A binder at this site must suit two kinds of chemistry: helices that mix greasy side chains with polar and charged ones, and strands rich in hydrogen-bonding groups. Covering the greasy parts tends to pay, but any polar group stripped of water needs a new partner. The target is a Staphylococcus pathogenicity island protein, possibly a single domain of it, and the binder is a nanobody.

Target sequence: MNQQKLEILTLISYQLRKSVNDQYESYEHTVTENGKETTYQVNREQHLEEVMKWATQQLKNNFEIGE

Starting nanobody: EVQLVESGGGLVQPGGSLRLSCAASGFLSIKYSRIHWVRRAPGKGEELVARILPLDNSTYYADSVKGRFTISADISKNTAYLQMNSLRVEDTAVYYCARDLPFGGFTISSRNLDHWGQGTLVTVSS

The two are predicted to dock like this:
């Protein structure tokens, strides 16, 4: 649906803009594995890399982008 | 422009129950948001009570509330809920709902929550 794809693009756009604007020295990431949460600190470079990986995965999952 | 409005607080006796609601409005469905319930008691800092990601129904509970509180979401009503059972005096607090937007398998800490409701008071007293 065009509306569902528009929602996903809007989400990606918002998250990318927020990541550019949220300029901290460190970021706390929480990952869940097998029902267990692990929290760790990353620097801005690591944070932005994960954001970009996430955005690419959303495009692949929702827009049939080949690789 | 996202707004969160809490409701359902009140006065209840120990052992009683309450259900809090967090109604969301704005351009993004709560489906993609992680909704947090955070509480603040007088003289205390913020405590994360529970959170849910409605997209995959994943949840987290603070140890202090496990087995007593249940978080849920109704995407069609754009609303999250906190069912609080077996309430204790130490559960007395202002309860806030707050939102972040996760990045797949990771999230930013609660200090980066970007939208907060006004809070609803829960008082547990004899």

None of these binders has been made or assayed, so all structures and outcomes are predictions. Numbering runs sequentially along each chain, without an antibody scheme. Residues belong to the binder unless marked as the target's.

## Step 1: T107V

Problem: The starting nanobody cannot be placed reliably on the target, so T107 in its CDR3 loop has no known contacts. What does T107V do?

Solution: The ranking is essentially unchanged, and the start remains the current lead. Trading a hydroxyl for a methyl leaves the placement uncertain.

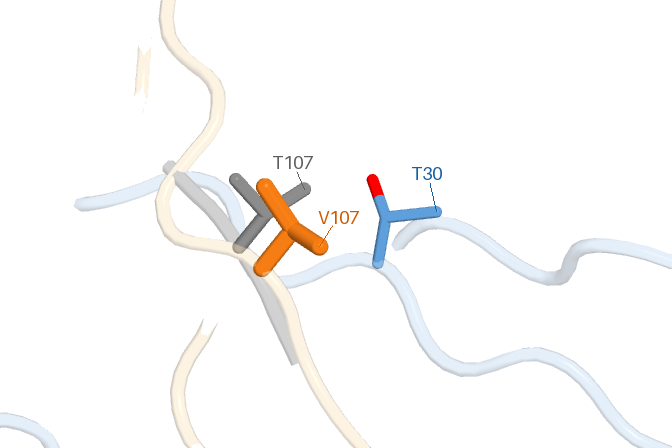
T107V near target T30, with the old side chain gray, the new one orange and the target blue. In every panel, a dashed line is a polar contact in that particular model; only those that persist from model to model count as bonds in the text.

## Step 2: L101F+F103Y

Problem: L101 and F103 in CDR3 also lack assignable contacts. How does L101F+F103Y, adding a ring and a hydroxyl, fare?

Solution: Predicted affinity rises, and both mutations are kept. In a now well-defined complex, F101 rests against target L11 and Y14, and its backbone hydrogen-bonds to target Q15. Y103 lies against target Q15, V51 and W54 and also hydrogen-bonds to that glutamine. Tyrosine plausibly suits this partly polar patch, though neither mutation can be credited alone.

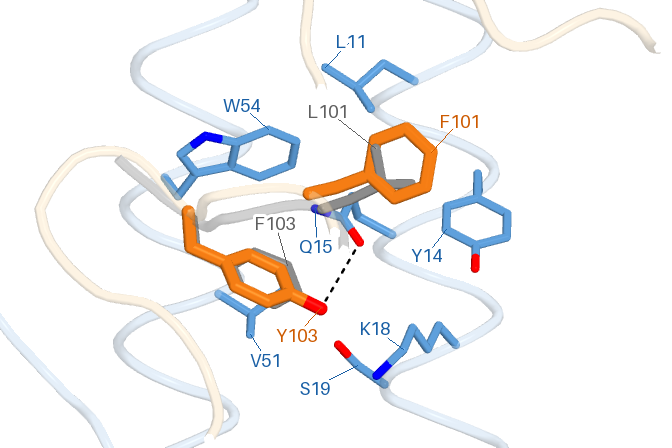
L101F+F103Y with target L11, Y14, Q15, K18, S19, V51 and W54.

## Step 3: P102L

Problem: P102, between those aromatics, only grazes target Q15 and W54. What follows from P102L?

Solution: The variant ranks lower and is dropped. It has no dependable placement, suggesting that proline's rigid ring helps orient its neighbours.

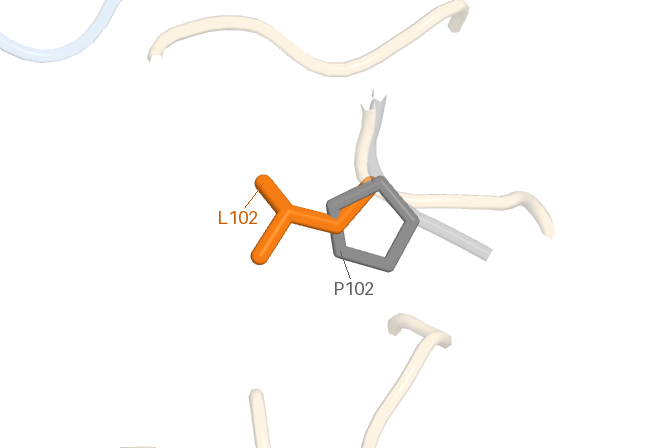
P102L, with no target residue near enough to draw.

## Step 4: R34Y+N112H

Problem: Neither R34 in CDR1 nor N112 in CDR3 touches the target consistently. What does R34Y+N112H do?

Solution: The pair is predicted to diminish binding and is discarded. The complex becomes uncertain, for reasons the contacts do not explain.

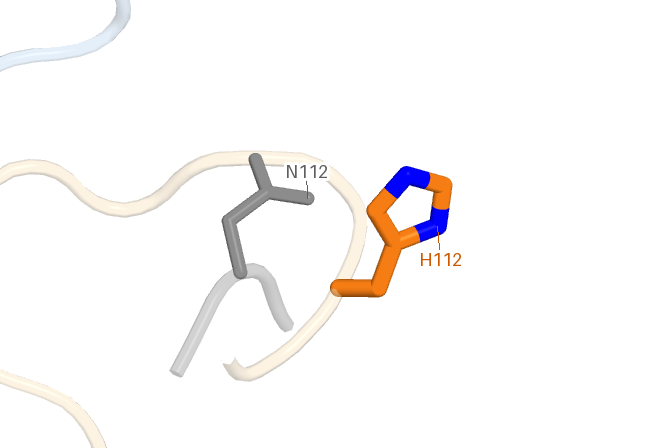
N112H, with no target residue within drawing range.

## Step 5: F27P

Problem: F27 in CDR1 brushes target T10. How does the smaller, backbone-constraining side chain of F27P fare?

Solution: The modelled interface improves, and P27 joins the current lead. It sits more firmly against target T10, perhaps because a compact ring fits closer to the helix.

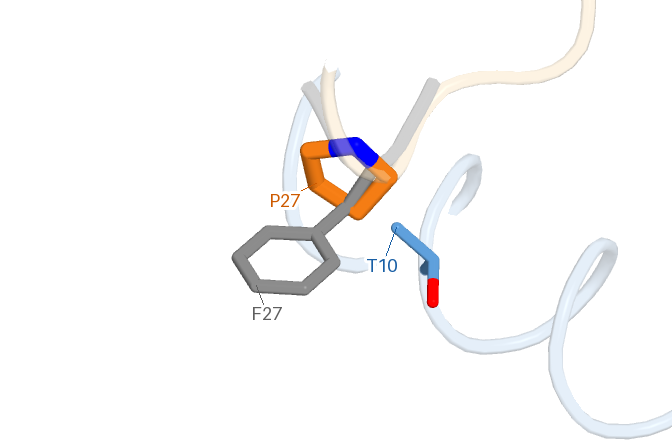
F27P beside target T10.

## Step 6: T107V

Problem: T107 now shares a backbone hydrogen bond with target T30. What does T107V do in this setting?

Solution: Predicted affinity holds about level, so threonine stays. Valine only skims target T30, and the contacts do not show why losing the bond costs so little.

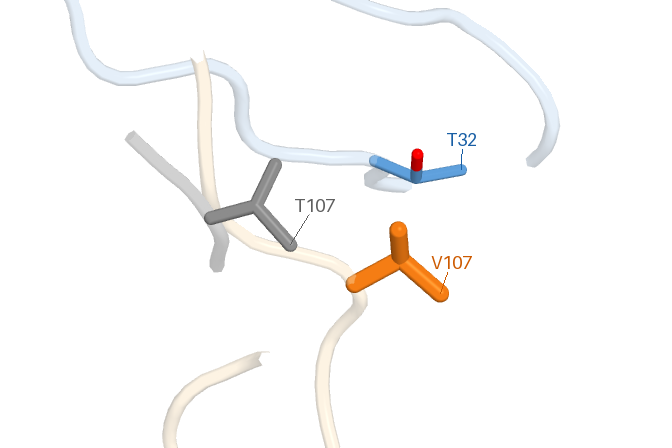
T107V near target T32, with the old binder overlaid on the new pose.

## Step 7: L28E+I108L

Problem: L28 in CDR1 nestles against target T10, L11 and Y14, while I108 in CDR3 meets target H47. What comes of L28E+I108L?

Solution: Predicted affinity falls sharply, and the pair is rejected. No reliable complex emerges. Putting a charge against a largely nonpolar patch is a likely cause, although the altered branching at 108 may contribute.

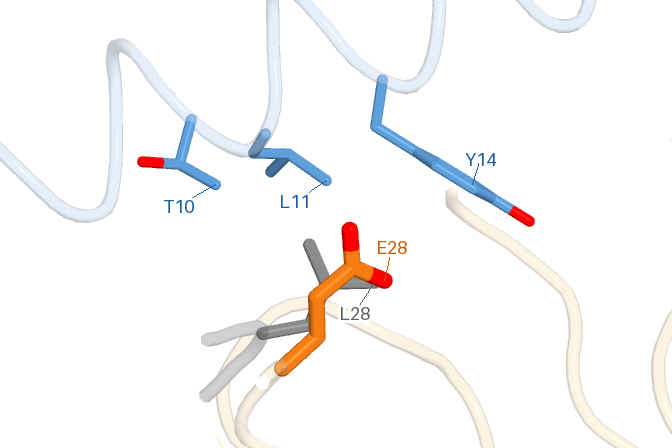
L28E with target T10, L11 and Y14.

## Step 8: F106I

Problem: F106 in CDR3 leans on target H29 and E50. How does F106I, which removes its ring, compare?

Solution: It ranks about equally, and F106 is retained. Isoleucine reaches the same residues, and I108 picks up target H29, so aromaticity seems dispensable here.

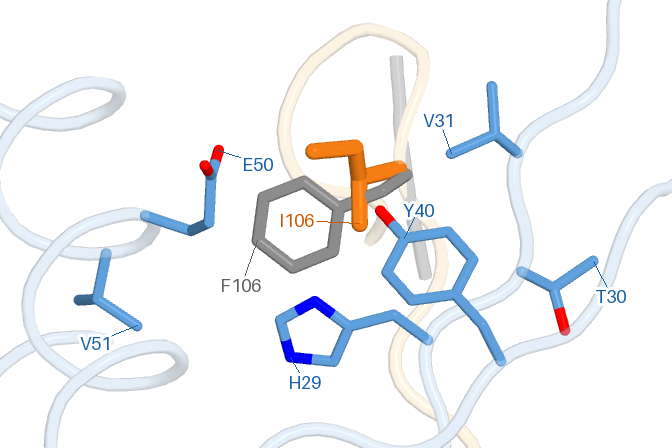
F106I with target H29, T30, V31, Y40, E50 and V51.

## Step 9: P102V+Y103F

Problem: P102 lightly touches target Q15 and W54, while Y103 hydrogen-bonds to target Q15 and covers it, V51 and W54. What does P102V+Y103F do?

Solution: The variant ranks far lower and is set aside. Its placement is unresolved, which could reflect losing proline's rigidity, tyrosine's hydroxyl or both.

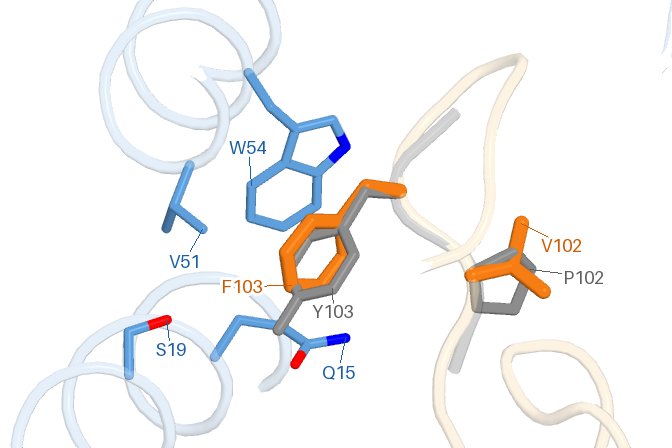
P102V+Y103F with target Q15, S19, V51 and W54.

## Step 10: F101M+G105K

Problem: F101 covers target L11 and Y14, its backbone bonding to target Q15. G105, also in CDR3, skims target T30, V31 and T32. What about F101M+G105K?

Solution: The modelled interface deteriorates, so neither is kept. K105 gains a backbone bond with target T32 and a salt bridge with target E33, while Y32 engages target E7 and the P102 backbone bonds to target Q15. However, M101 and L28 both lose target L11, P27 leaves target T10, and Y103 loses its bond to target Q15. The losses along the helix apparently outweigh the polar gains.

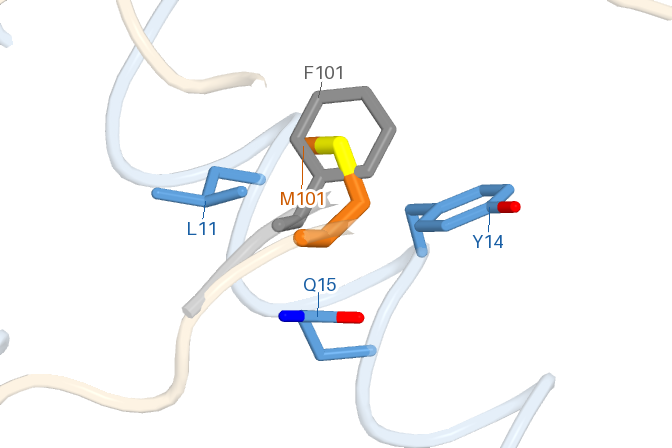
F101M with target L11, Y14 and Q15.

## Step 11: P102T+Y103F

Problem: P102 borders target Q15 and W54, where Y103 packs and hydrogen-bonds. How does P102T+Y103F, with a polar residue at 102, fare?

Solution: Predicted affinity falls steeply, and the current lead stands. As with valine, no trustworthy pose appears, and the effects of the two mutations cannot be separated.

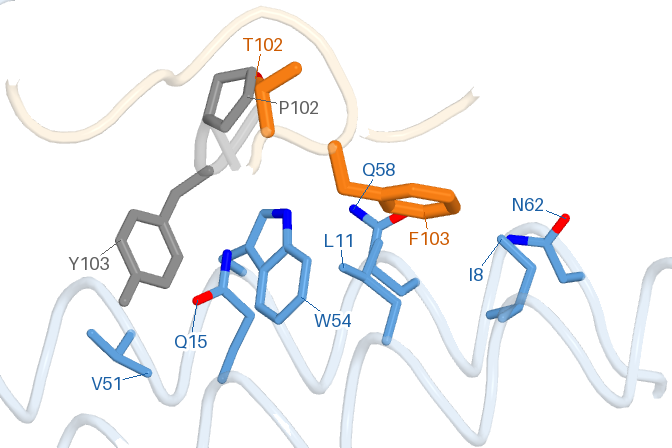
P102T+Y103F overlaid on the earlier design's pose, with target residues including Q15, V51 and W54.

## Step 12: P27L+F106Y

Problem: P27 contacts target T10, and F106 contacts target H29 and E50. What happens when P27L+F106Y enlarges both?

Solution: The design ranks lower and is not adopted. L27 still meets target T10. Y106 keeps target H29 and adds a backbone bond with target T30, but loses target E50, while S109 in CDR3 loses its backbone bond with target E28. The loop may be pairing less well with the strand.

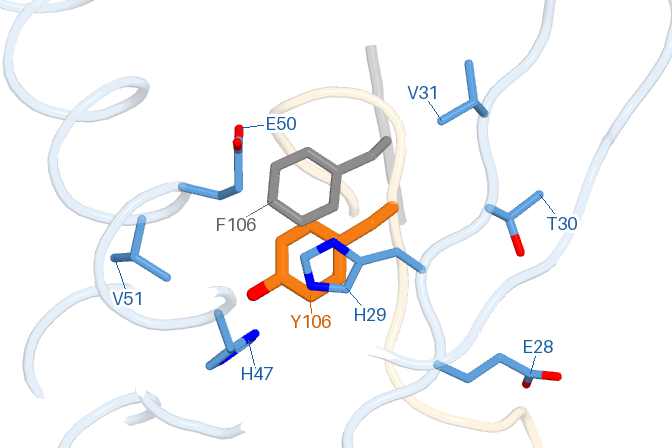
F106Y among target residues including E28, H29, T30 and E50.

## Step 13: Y103W

Problem: Y103 lies against target Q15, V51 and W54, hydrogen-bonding to the glutamine. What is the effect of Y103W?

Solution: It is predicted to diminish binding greatly, so tyrosine stays. The nanobody can no longer be placed with confidence, possibly because tryptophan is too bulky or offers its hydrogen-bond donor in an unsuitable position.

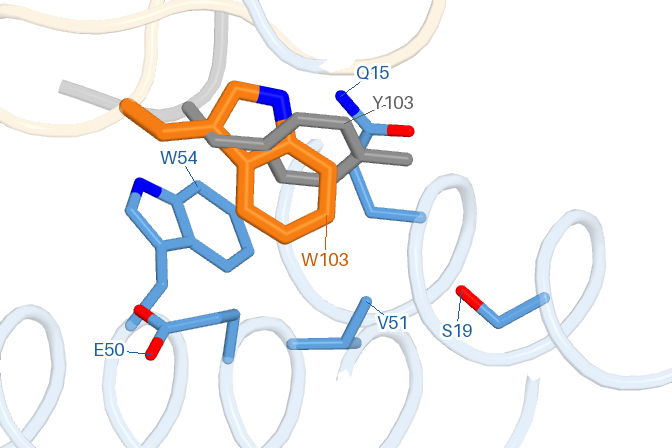
Y103W with target Q15, S19, E50, V51 and W54.

## Step 14: F101L+Y103I

Problem: F101 covers target L11 and Y14, Y103 covers target V51 and W54, and both bond to target Q15. How does the aliphatic pair F101L+Y103I do?

Solution: The modelled interface deteriorates markedly, and the pair is dropped. Both residues keep their packing partners, but the hydrogen bond from 103 disappears. P27 also loses target T10, F106 loses target H29, and D114 loses its salt bridge with target K18. Gains such as an R99 bond to target Y14 seem insufficient to compensate.

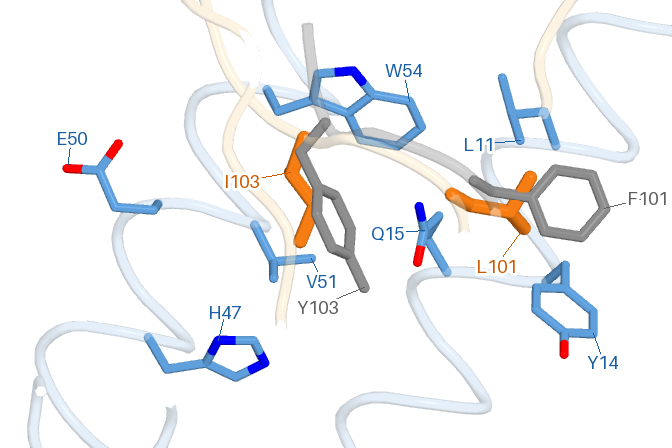
F101L+Y103I among target residues including L11, Y14, Q15, V51 and W54.

## Step 15: S29P+G105N

Problem: S29 in CDR1 rests on target E7, and G105 hovers by target T30, V31 and T32. What does S29P+G105N bring?

Solution: The pair is predicted to boost binding and enters the current lead. P29 stays against target E7, which Y32 now touches and hydrogen-bonds. N105 pairs backbone to backbone with target T32, as lysine did, so that bond is not specific to asparagine. Either mutation might help by making its loop less flexible.

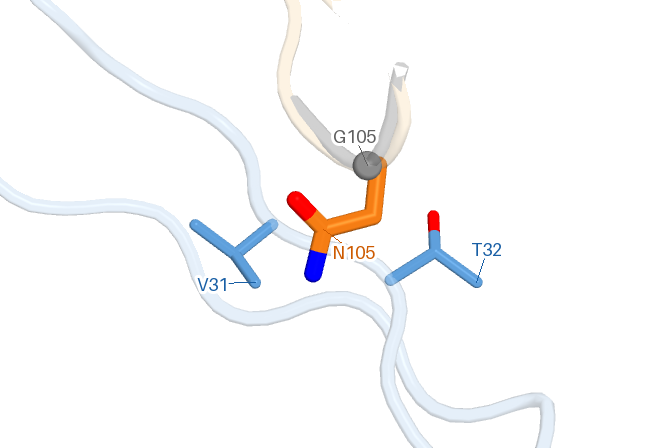
G105N with target V31 and T32.

## Step 16: T107V

Problem: T107 still bonds to the backbone of target T30. With P29 and N105 present, what does T107V do?

Solution: Predicted affinity rises, and valine is carried forward. V107 preserves the backbone bond, S109 trades packing on target E28 for added hydrogen bonds to it, and S110 settles against that glutamate. Perhaps N105 now holds the loop along the strand, letting a previously neutral mutation help.

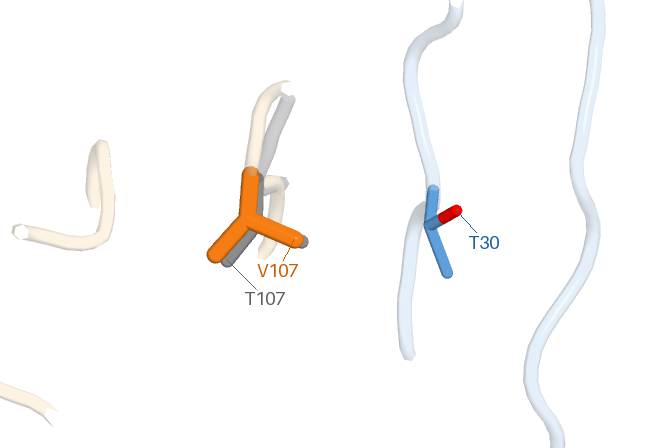
T107V beside target T30.

## Step 17: P102L

Problem: P102 still makes only glancing contact with target Q15 and W54. How does the current lead respond to P102L?

Solution: The variant ranks far lower, and proline remains. Leucine adds no firm contact of its own. F101 swaps its backbone bond to target Q15 for packing, F106 loses target V31, and S110 loses target E28. Although R34 gains a salt bridge with target E37 and H115 a bond to target Y14, the pattern suggests a distorted CDR3.

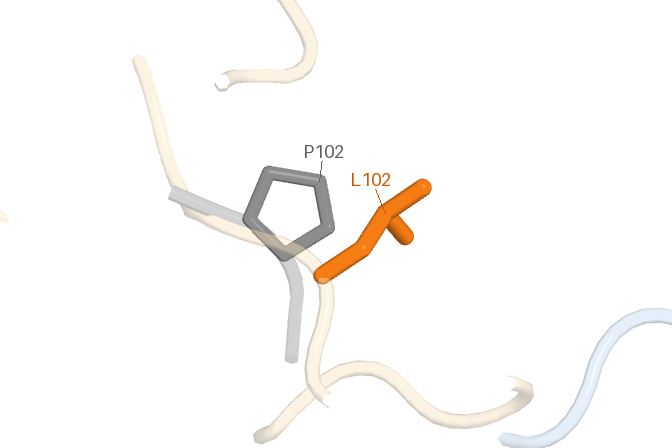
P102L, with no target residue close enough to show.

## Step 18: Y103L

Problem: Y103 spans target Q15, V51 and W54, with its hydrogen bond to the glutamine intact. What does Y103L do?

Solution: Predicted affinity falls, and the mutation is rejected. Leucine touches target Q15 and W54 but loses the hydrogen bond and target V51. The recent gains of S109 and S110 at target E28 vanish too, hinting that tyrosine helps seat the wider loop.

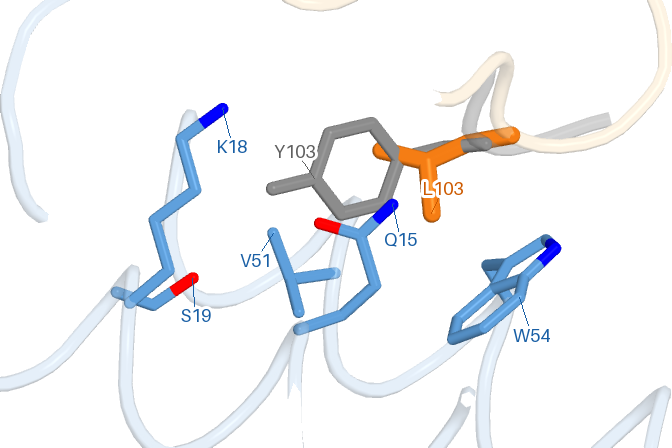
Y103L with target Q15, K18, S19, V51 and W54.

## Step 19: Y103L+R111K

Problem: Y103 has those same contacts, while R111 in CDR3 lies on target Y24 and hydrogen-bonds to the backbone of target S26. How does Y103L+R111K fare?

Solution: The modelled interface deteriorates, leaving the current lead in place. The losses seen with Y103L recur, and K111 finds no lasting partner. Charge alone seems not to reproduce arginine's contacts, though Y103L could account for the decline.

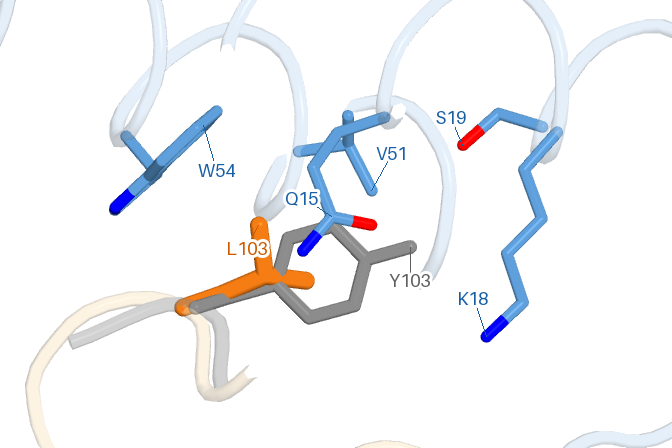
Y103L in the double mutant, with target Q15, K18, S19, V51 and W54.

## What the target wants

The best design carries F27P+S29P+L101F+F103Y+G105N+T107V. It ranks far higher than the start and has a confidently predicted interface.

Final nanobody: EVQLVESGGGLVQPGGSLRLSCAASGPLPIKYSRIHWVRRAPGKGEELVARILPLDNSTYYADSVKGRFTISADISKNTAYLQMNSLRVEDTAVYYCARDFPYGNFVISSRNLDHWGQGTLVTVSS

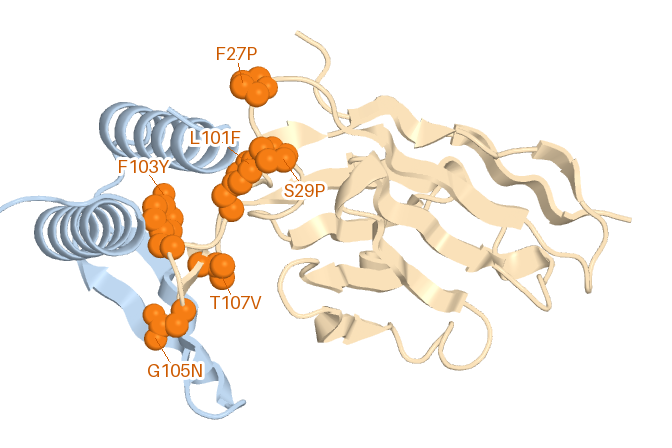
The whole final complex, with the target pale blue, the binder pale orange and side chains that differ from the start as orange spheres.

On the helices, the predictions favor F101 over target L11 and Y14, and Y103 across target V51 and W54 with a hydrogen bond to target Q15. Proline is preferred between them despite its scant contact. CDR1 supplies compact prolines at 27 and 29, nonpolar L28, and Y32 bonding to target E7, while acidic D114 in CDR3 complements target K18.

Along the strand, they favor backbone pairing of N105, V107 and S109 with target T32, T30 and E28, respectively. Nonpolar side chains accompany this pairing, with phenylalanine or isoleucine at 106 and I108 against target H47, while R111 reaches target Y24 and S26.

The predictions disfavor replacing P102 or putting tryptophan or leucine at 103. Paired mutations also caution, less directly, against a charge at 28 and against giving up helix packing for a new salt bridge.